# Reshaping a nanobody against a DUF2934 protein

The target was a DUF2934 domain-containing protein from an unclassified Mesorhizobium, possibly just one domain of it: MSGSSRKYMSTDELERDAEFHRRAEAFAKEMVAKIWSRSGYESPKWIGKQNAARERARASEAEIASRADDCPRDQRWSFNNRAPRRQVAA

The starting binder was a nanobody: QVQLQESGGGLVQAGGSLRLSCAASERSGVILTVGWFRQAPGREREFLAQIYIYSGSTYYAESVKDRTTISRDNAKNTVYLEMNNLNADDTGIYFCAASRRLAIAFPDDMNYWGQGTQVTVSS

Backbone model:
């Protein structure tokens, strides 16, 4: 999912996208470990898949986080409404 | 860093209910998931429930889903666990955990942990 299309996704859609890619990341990590354990070979294919999945998941997670910081209308959860815009660092 | 503090533990009679709280303070990052786990003596830490902070979507372990509710209170930065119809097998230390990631149901995916609160089910 490209970064510009994420701006049009709902929070639920972004959560599903991030969850999908986090599971893909975990699977690729297991494949890297298994191949290494068996042969000592560090698979560029699976490392690449791991990194790509991680970045896709992070992109969706970042979009969710930016909405909490920029729009107080997500008042169902207040963990992040203490973002720096309200407090000056000491 | 995120600090998590559990409360609401203690002695509960069999057949009774518990309501645990997990309050978060001092945030230096975005928390996307909060979950509850428990650990009985001599056993591995067991997933109970989790909630995605922004959507409110919840996920429950199959073994407890019929008597367990996870919820949140935005104004208090607090997540709750309510569990009904308790029995002796529910005795253990209950932990709140938080993650900056989604797709969570495993302890290894959690970034922050509370210290735990003891729940003991008697009779």
């Amino acid at each position: 999912m490209s970064g510009s299309s994420r701006k049009y996704m709902s929070t639920d859609e972004l959560e599903r996208d991030a969850e999908f890619h986090r599971r893909a990341e975990a699977f690729a990590k297991e494949m890297v470990a298994k191949i290494w354990s068996r042969s000592g070979y560090e698979s560029p294919k699976w490392i690449g898949k791991q990194n790509a999945a991680r970045e896709r998941a992070r992109a969706s997670e970042a979009e969710i986080a930016s909405r909490a910081d920029d729009c107080p209308r997500d008042q169902r959860w207040s963990f992040n409404n203490r973002a720096p815009r309200r407090q000056v660092a000491a | 860093q995120v600090q998590l503090q559990e409360s609401g533990g203690g002695l509960v009679q069999a057949g009774g209910s518990l309501r645990l709280s997990c309050a978060a303070s001092e945030r230096s990052g975005v928390i996307l998931t909060v979950g509850w786990f428990r650990q009985a003596p001599g056993r591995e830490r067991e997933f109970l429930a989790q909630i995605y902070i922004y959507s409110g979507s919840t996920y429950y372990a199959e073994s407890v889903k019929d008597r367990t509710t996870i919820s949140r209170d935005n104004a208090k930065n607090t997540v709750y666990l309510e569990m009904n119809n308790l029995n002796a097998d529910d005795t253990g230390i209950y932990f709140c955990a938080a993650s900056r990631r989604l797709a969570i149901a495993f302890p290894d995916d959690m970034n922050y942990w509370g210290q735990g609160t003891q729940v003991t089910v008697s009779s």

Residues are numbered sequentially along each chain, without an antibody numbering scheme. All structures and binding effects here were inferred by computation, not observed in experiments.

The starting site included acidic E15, E19 and E61, basic R22, and nonpolar A18, I64 and A65 on the target's helices. The binder's CDR2 loop hydrogen-bonded to E15 and E19, while CDR1 and CDR3 met at E61. Target W77 and F79 offered further aromatic surface. Each trial swapped binder residues in the current lead, the best design up to that point.

## 1. R27Y, L32I, S55N and L102K

In CDR1, R27 grazed target S78 and F79, and L32 rested on E61. CDR2's S55 hydrogen-bonded to target E15. CDR3's L102 lay against target E15, A18 and E61, its backbone hydrogen-bonding to E61.

For this variant, the predicted strength of binding shrank sharply. No reliable pose emerged, so the contacts could not explain the loss.

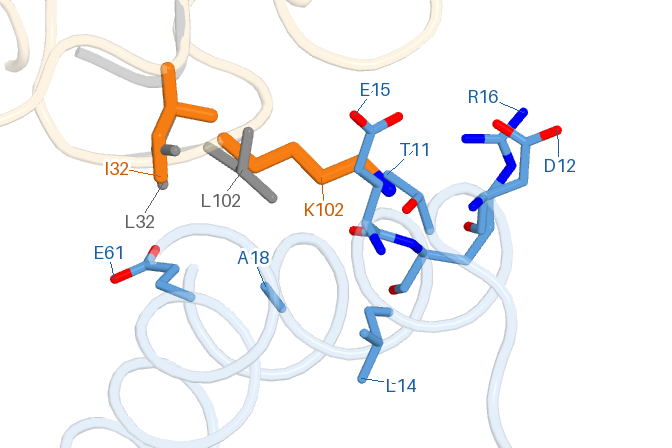
L102K and L32I laid onto the earlier pose, with old side chains gray, new ones orange, and target residues, including E15, A18 and E61, blue. Dashes in these pictures mark polar contacts in a single prediction; the text follows the consensus of the predictions, so the two can differ.

## 2. Y52V and L102Y

CDR2's Y52 leaned on target E15 and hydrogen-bonded to E19, while binder L102 sat among target E15, A18 and E61.

Swapped into the current lead, the pair severely impaired modelled binding. The pose was uncertain, but valine cannot make tyrosine's side-chain hydrogen bond, and a ring at 102 may have been too bulky.

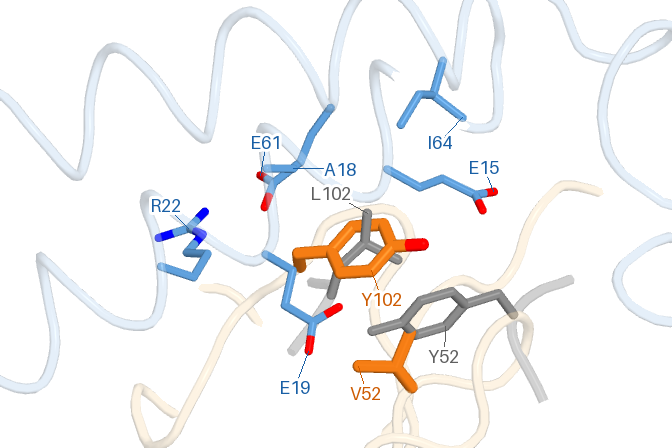
L102Y and Y52V near target E15, A18, E19 and E61.

## 3. V30I and L32I

In CDR1, V30 touched target A65 and L32 touched target E61.

For this variant, binding was expected to be weaker than the current lead's. No dependable contacts were available. Both swaps preserved nonpolar character, which suggests that size or branching mattered.

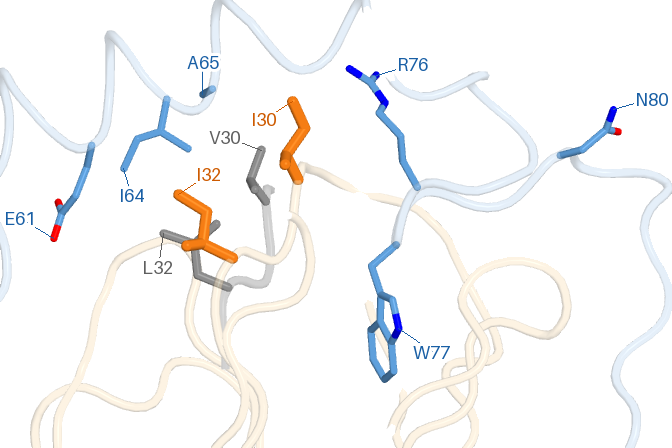
V30I and L32I near target E61, I64 and A65.

## 4. Y52H and Y54L

Binder Y52 engaged target E15 and E19, and its CDR2 neighbor Y54 covered target I64 and A68.

With these swaps, computed binding strength fell. The binder could not be placed reliably, though the shorter side chains may have failed to reach the tyrosines' partners.

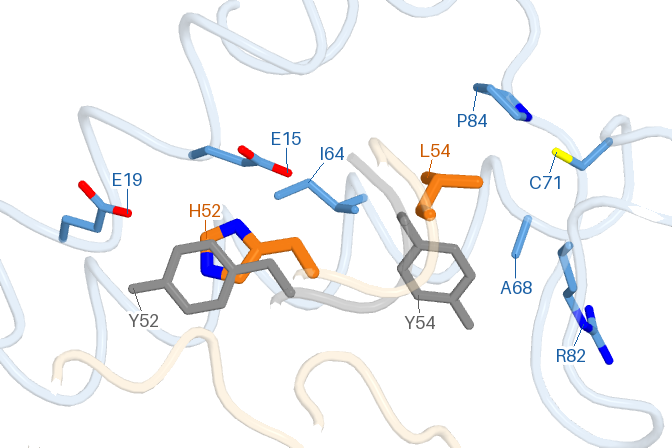
Y54L and Y52H near target E15, E19, I64 and A68.

## 5. Y52A and A105G

Binder Y52 contacted target E15 and E19, whereas CDR3's A105 had no consistent partner.

Introduced into the current lead, the swaps impaired predicted binding and left the pose unresolved. Losing the tyrosine side chain or loosening CDR3 with glycine could each have contributed.

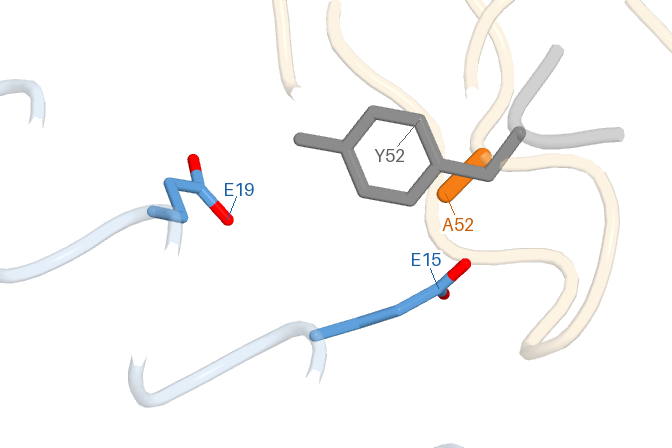
Y52A near target E15 and E19.

## 6. I31L, L32P, Y54W and R100W

Binder I31 lay on target F79, L32 on target E61, and Y54 on target I64 and A68. CDR3's R100 only brushed target E61.

For this variant, binding was expected to be far weaker than the current lead's. No clear pose formed. Proline may have distorted CDR1, or the tryptophans may have crowded the interface.

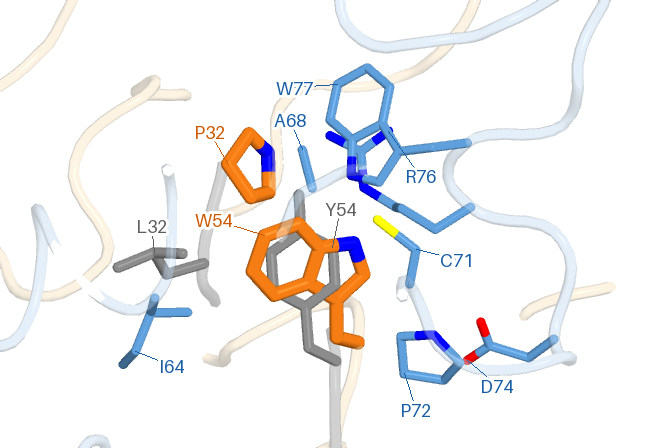
Y54W and L32P near target I64, A68 and W77.

## 7. Y52L and R101S

Binder Y52 met target E15 and E19. CDR3's R101 pressed against target R22, placing like charges together.

For this pair, the modelled strength of binding dropped, with no trustworthy pose. Any relief from repulsion may have been outweighed by losing the tyrosine.

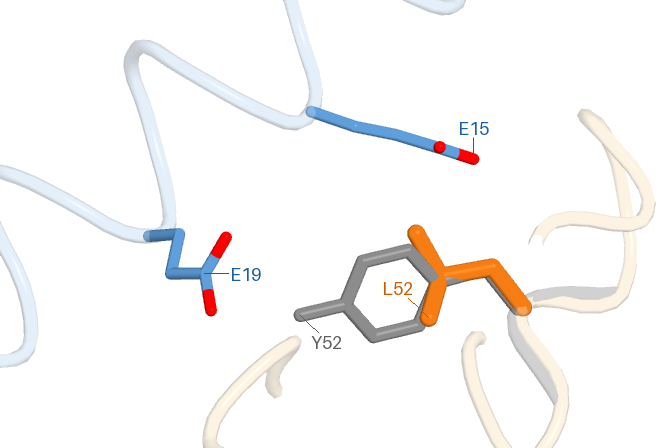
Y52L laid onto the earlier pose, near target E15 and E19.

## 8. Y54R

Binder Y54 lay across the nonpolar target residues I64 and A68.

Swapped into the current lead, Y54R boosted predicted binding and was carried forward. The arginine rested against target T11 and E15 and formed salt bridges with D12 and E15, so a positive charge probably suited this acidic patch. The pose also shifted, moving binder V30 from target A65 to A68, and binder L32 from target E61 to I64.

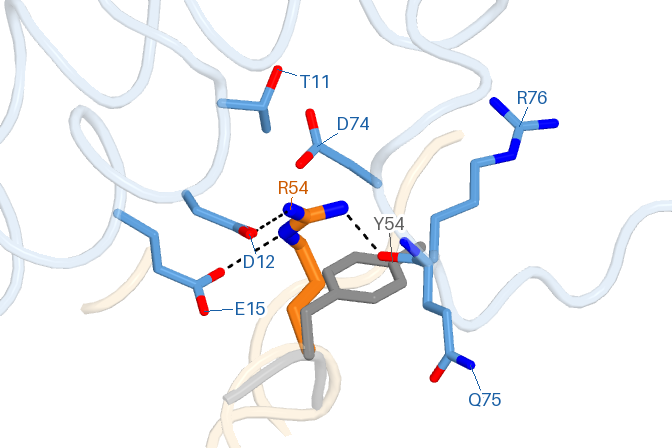
Y54R near target T11, D12 and E15, with the old binder laid onto the new pose.

## 9. R54Y, R101S, A103G and I104L

Binder R54 paired with target D12 and E15. Binder R101 now formed a salt bridge with target E61, close to the positive R22 and R58. Further along CDR3, A103 touched target R22, and I104 touched target R22 and R23.

For this variant, expected binding was much weaker than the current lead's, and the pose was unclear. Reversing Y54R likely contributed, but the CDR3 swaps' share could not be separated.

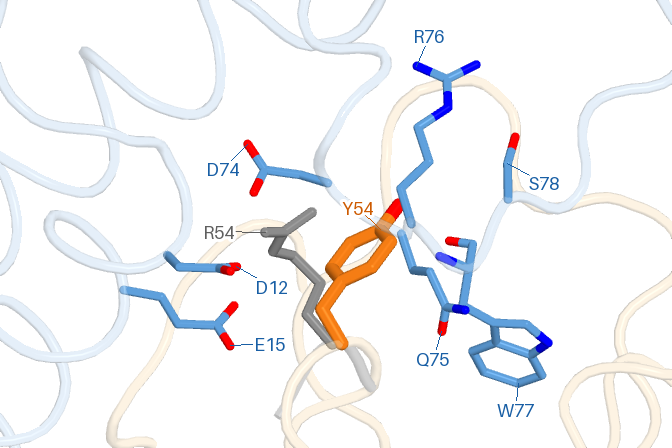
R54Y laid onto the earlier pose, near target D12 and E15.

## 10. L102W

Binder L102 nestled against target E15 and E61, keeping its backbone hydrogen bond to E61.

For the L102W variant, predicted binding strength fell steeply. No credible pose remained. Since this swap came alone, it suggests that the position had little room for a large ring.

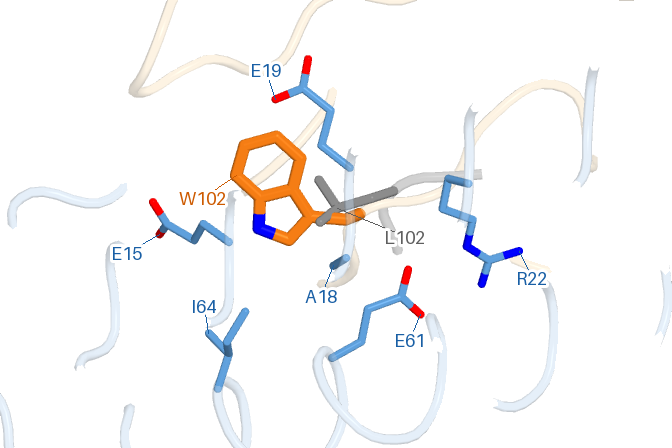
L102W near target E15, A18, E19 and E61.

## 11. G29T, I31L, L102Q and F106I

In CDR1, G29 skimmed target S78 and I31 rested on target W77. In CDR3, L102 met target E15 and E61, and F106 met target E25 and K29.

Placed in the current lead, these swaps greatly impaired computed binding. The new contacts were uncertain. A longer, polar side chain at 102 was one of several possible causes.

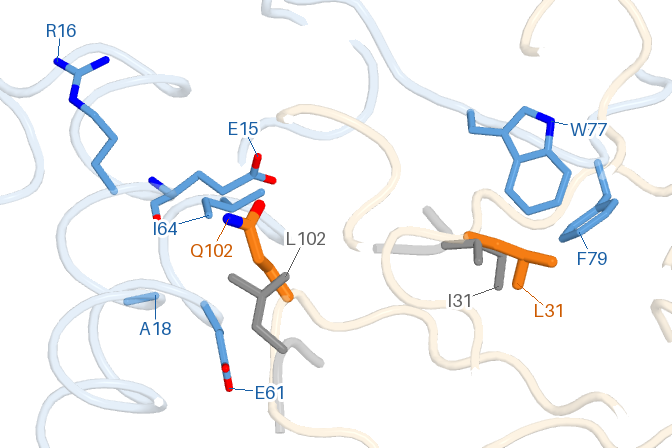
L102Q and I31L laid onto the earlier pose, near target E15, E61 and W77.

## 12. I104E and F106W

Binder I104 lay along target R22 and R23, and binder F106 along target E25 and K29.

For this pair, binding was expected to fall well below the current lead's, with no settled pose. Although glutamate can pair with arginine, nonpolar contact with the arginines' carbon chains may have mattered more. Tryptophan's bulk was another possibility.

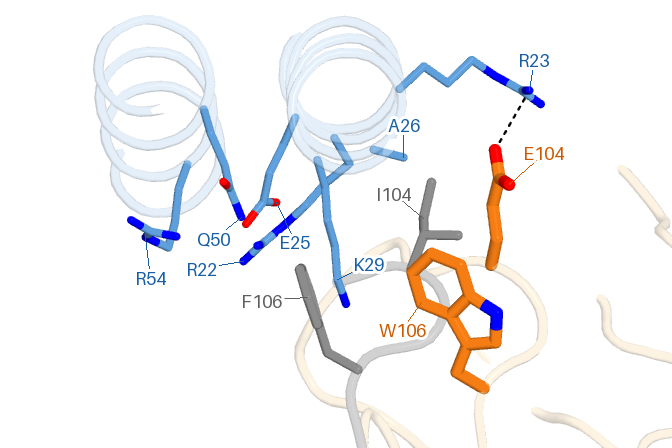
I104E and F106W near target R22, R23, E25 and K29.

## 13. R54S and S57I

Binder R54 touched target T11 and formed salt bridges with D12 and E15. Also in CDR2, S57 hydrogen-bonded to target E19.

For this variant, the predicted strength of binding grew, making it the current lead. Binder S54 only grazed target T11, E15 and I64, and binder I57 brushed target E15. These light contacts did not explain the gain. A shift in pose may have helped: binder L32 gained target E61 and A65, binder Y52 regained target E15, and binder R101 left the like-charged target R58.

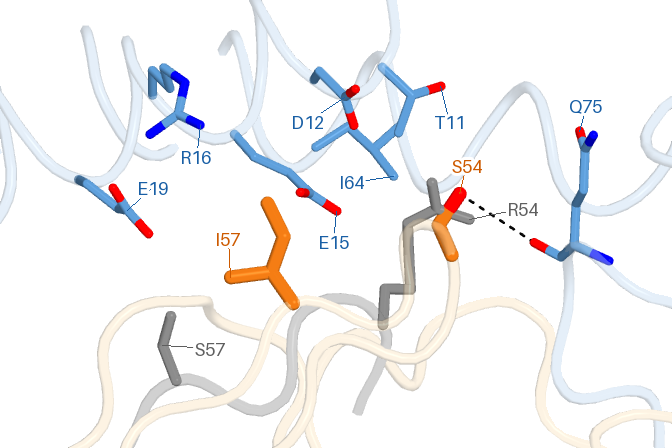
R54S and S57I near target T11, D12, E15, E19 and I64.

## 14. N111D

CDR3's N111 made no lasting contact with the target.

Swapped into the current lead, N111D badly impaired modelled binding and left no reliable pose. The contacts offered no explanation, though the added negative charge might have altered the loop's shape.

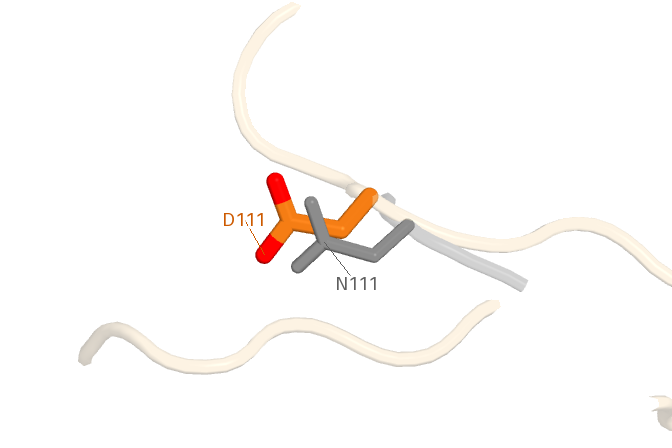
N111D, with no target residue close enough to draw.

## 15. S54R, Y59E, R101T and L102V

In CDR2, S54 lightly touched target T11, E15 and I64, while Y59 leaned on and hydrogen-bonded to target E19. In CDR3, R101 abutted target R22, and L102 contacted target E15 and E61.

For this variant, binding was expected to be stronger than the current lead's, and all four swaps were kept.

The binder took a different pose. Its R54 lay against target T11, I64 and D69 and hydrogen-bonded to the backbone of I64 and R67. Binder E59 formed a salt bridge with target R23, though near the like-charged E19. Binder T101 touched target R22 and E61 without arginine's repulsion from R22. Binder V102 fitted among target E15, A18, E19 and E61, retaining the backbone hydrogen bond. Better charge matching and a snugger fit plausibly helped, but no single swap could be credited.

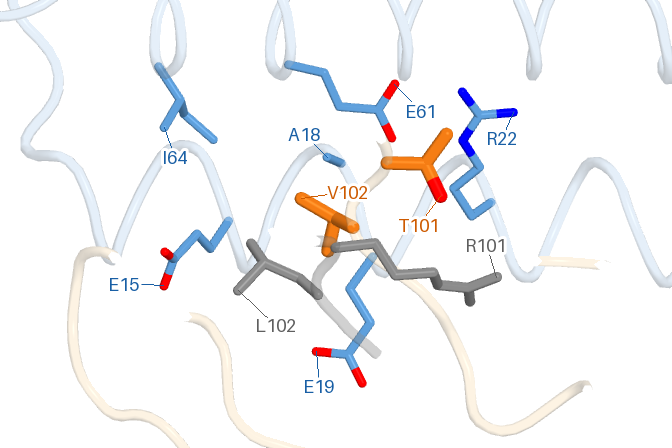
L102V and R101T near target E15, A18, E19, R22 and E61.

## 16. Y52F

Binder Y52 rested on target E15, and this swap removed only its hydroxyl.

For the Y52F variant, computed binding strength shrank greatly. The ring still touched target E15, but the pose shifted: binder L32 lost target I64, and binder V34, I53 and V79 met target W77. The hydroxyl may have suited the polar surroundings, although it showed no hydrogen bond to the target in the current lead.

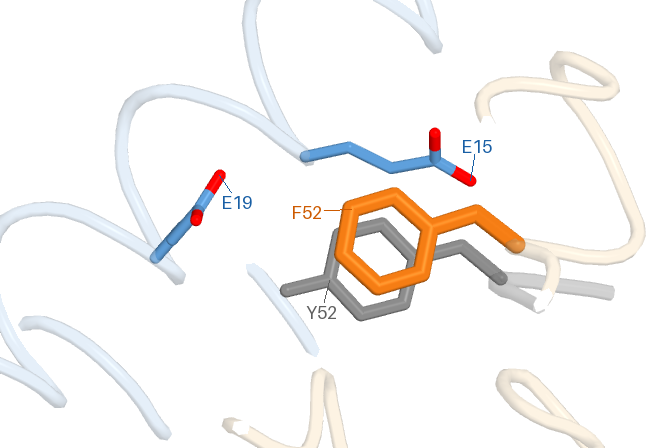
Y52F near target E15 and E19.

## What this target wants from a binder

The best design came from trial 15 and carried Y54R, S57I, Y59E, R101T and L102V relative to the start: QVQLQESGGGLVQAGGSLRLSCAASERSGVILTVGWFRQAPGREREFLAQIYIRSGITEYAESVKDRTTISRDNAKNTVYLEMNNLNADDTGIYFCAASRTVAIAFPDDMNYWGQGTQVTVSS

It was predicted to bind far better than the starting nanobody, with moderate confidence in its modelled interface.

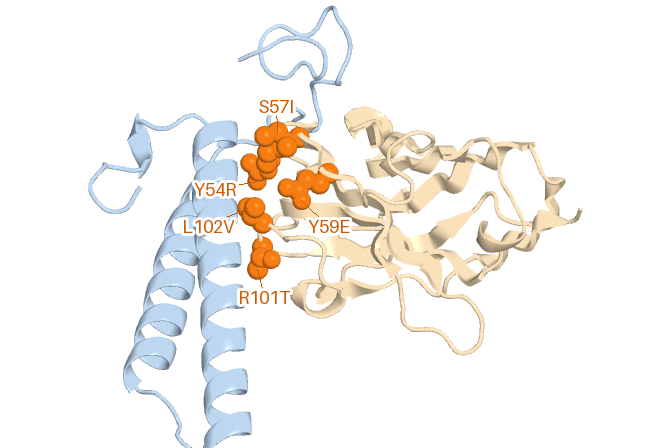
The whole final complex, with the target pale blue, the binder pale orange, and side chains that differ from the start as orange spheres.

The predictions favor a binder that grips the target's charged helices mainly through CDR2 and CDR3. In CDR2, they favor tyrosine at 52 against target E15, since every variant replacing it fared worse, even phenylalanine alone. Arginine at 54 outperformed tyrosine, although serine also served alongside I57. In the best design, binder S55 hydrogen-bonded to target E15, I57 rested on target D12, and acidic E59 paired with target R23.

In CDR3, the predictions favor a compact aliphatic residue at 102, with its backbone bonded to target E61. Neutral T101 and nonpolar I104 suited the surface around target R22, while CDR1's L32 covered target E61 and I64, though these positions were only varied in combinations.

The predictions argue against tryptophan at 102 and aspartate at 111, and more tentatively against other bulky or polar residues at 102, glutamate at 104 and changes to L32. Even on this highly charged surface, they suggest that a side chain's shape matters alongside its charge.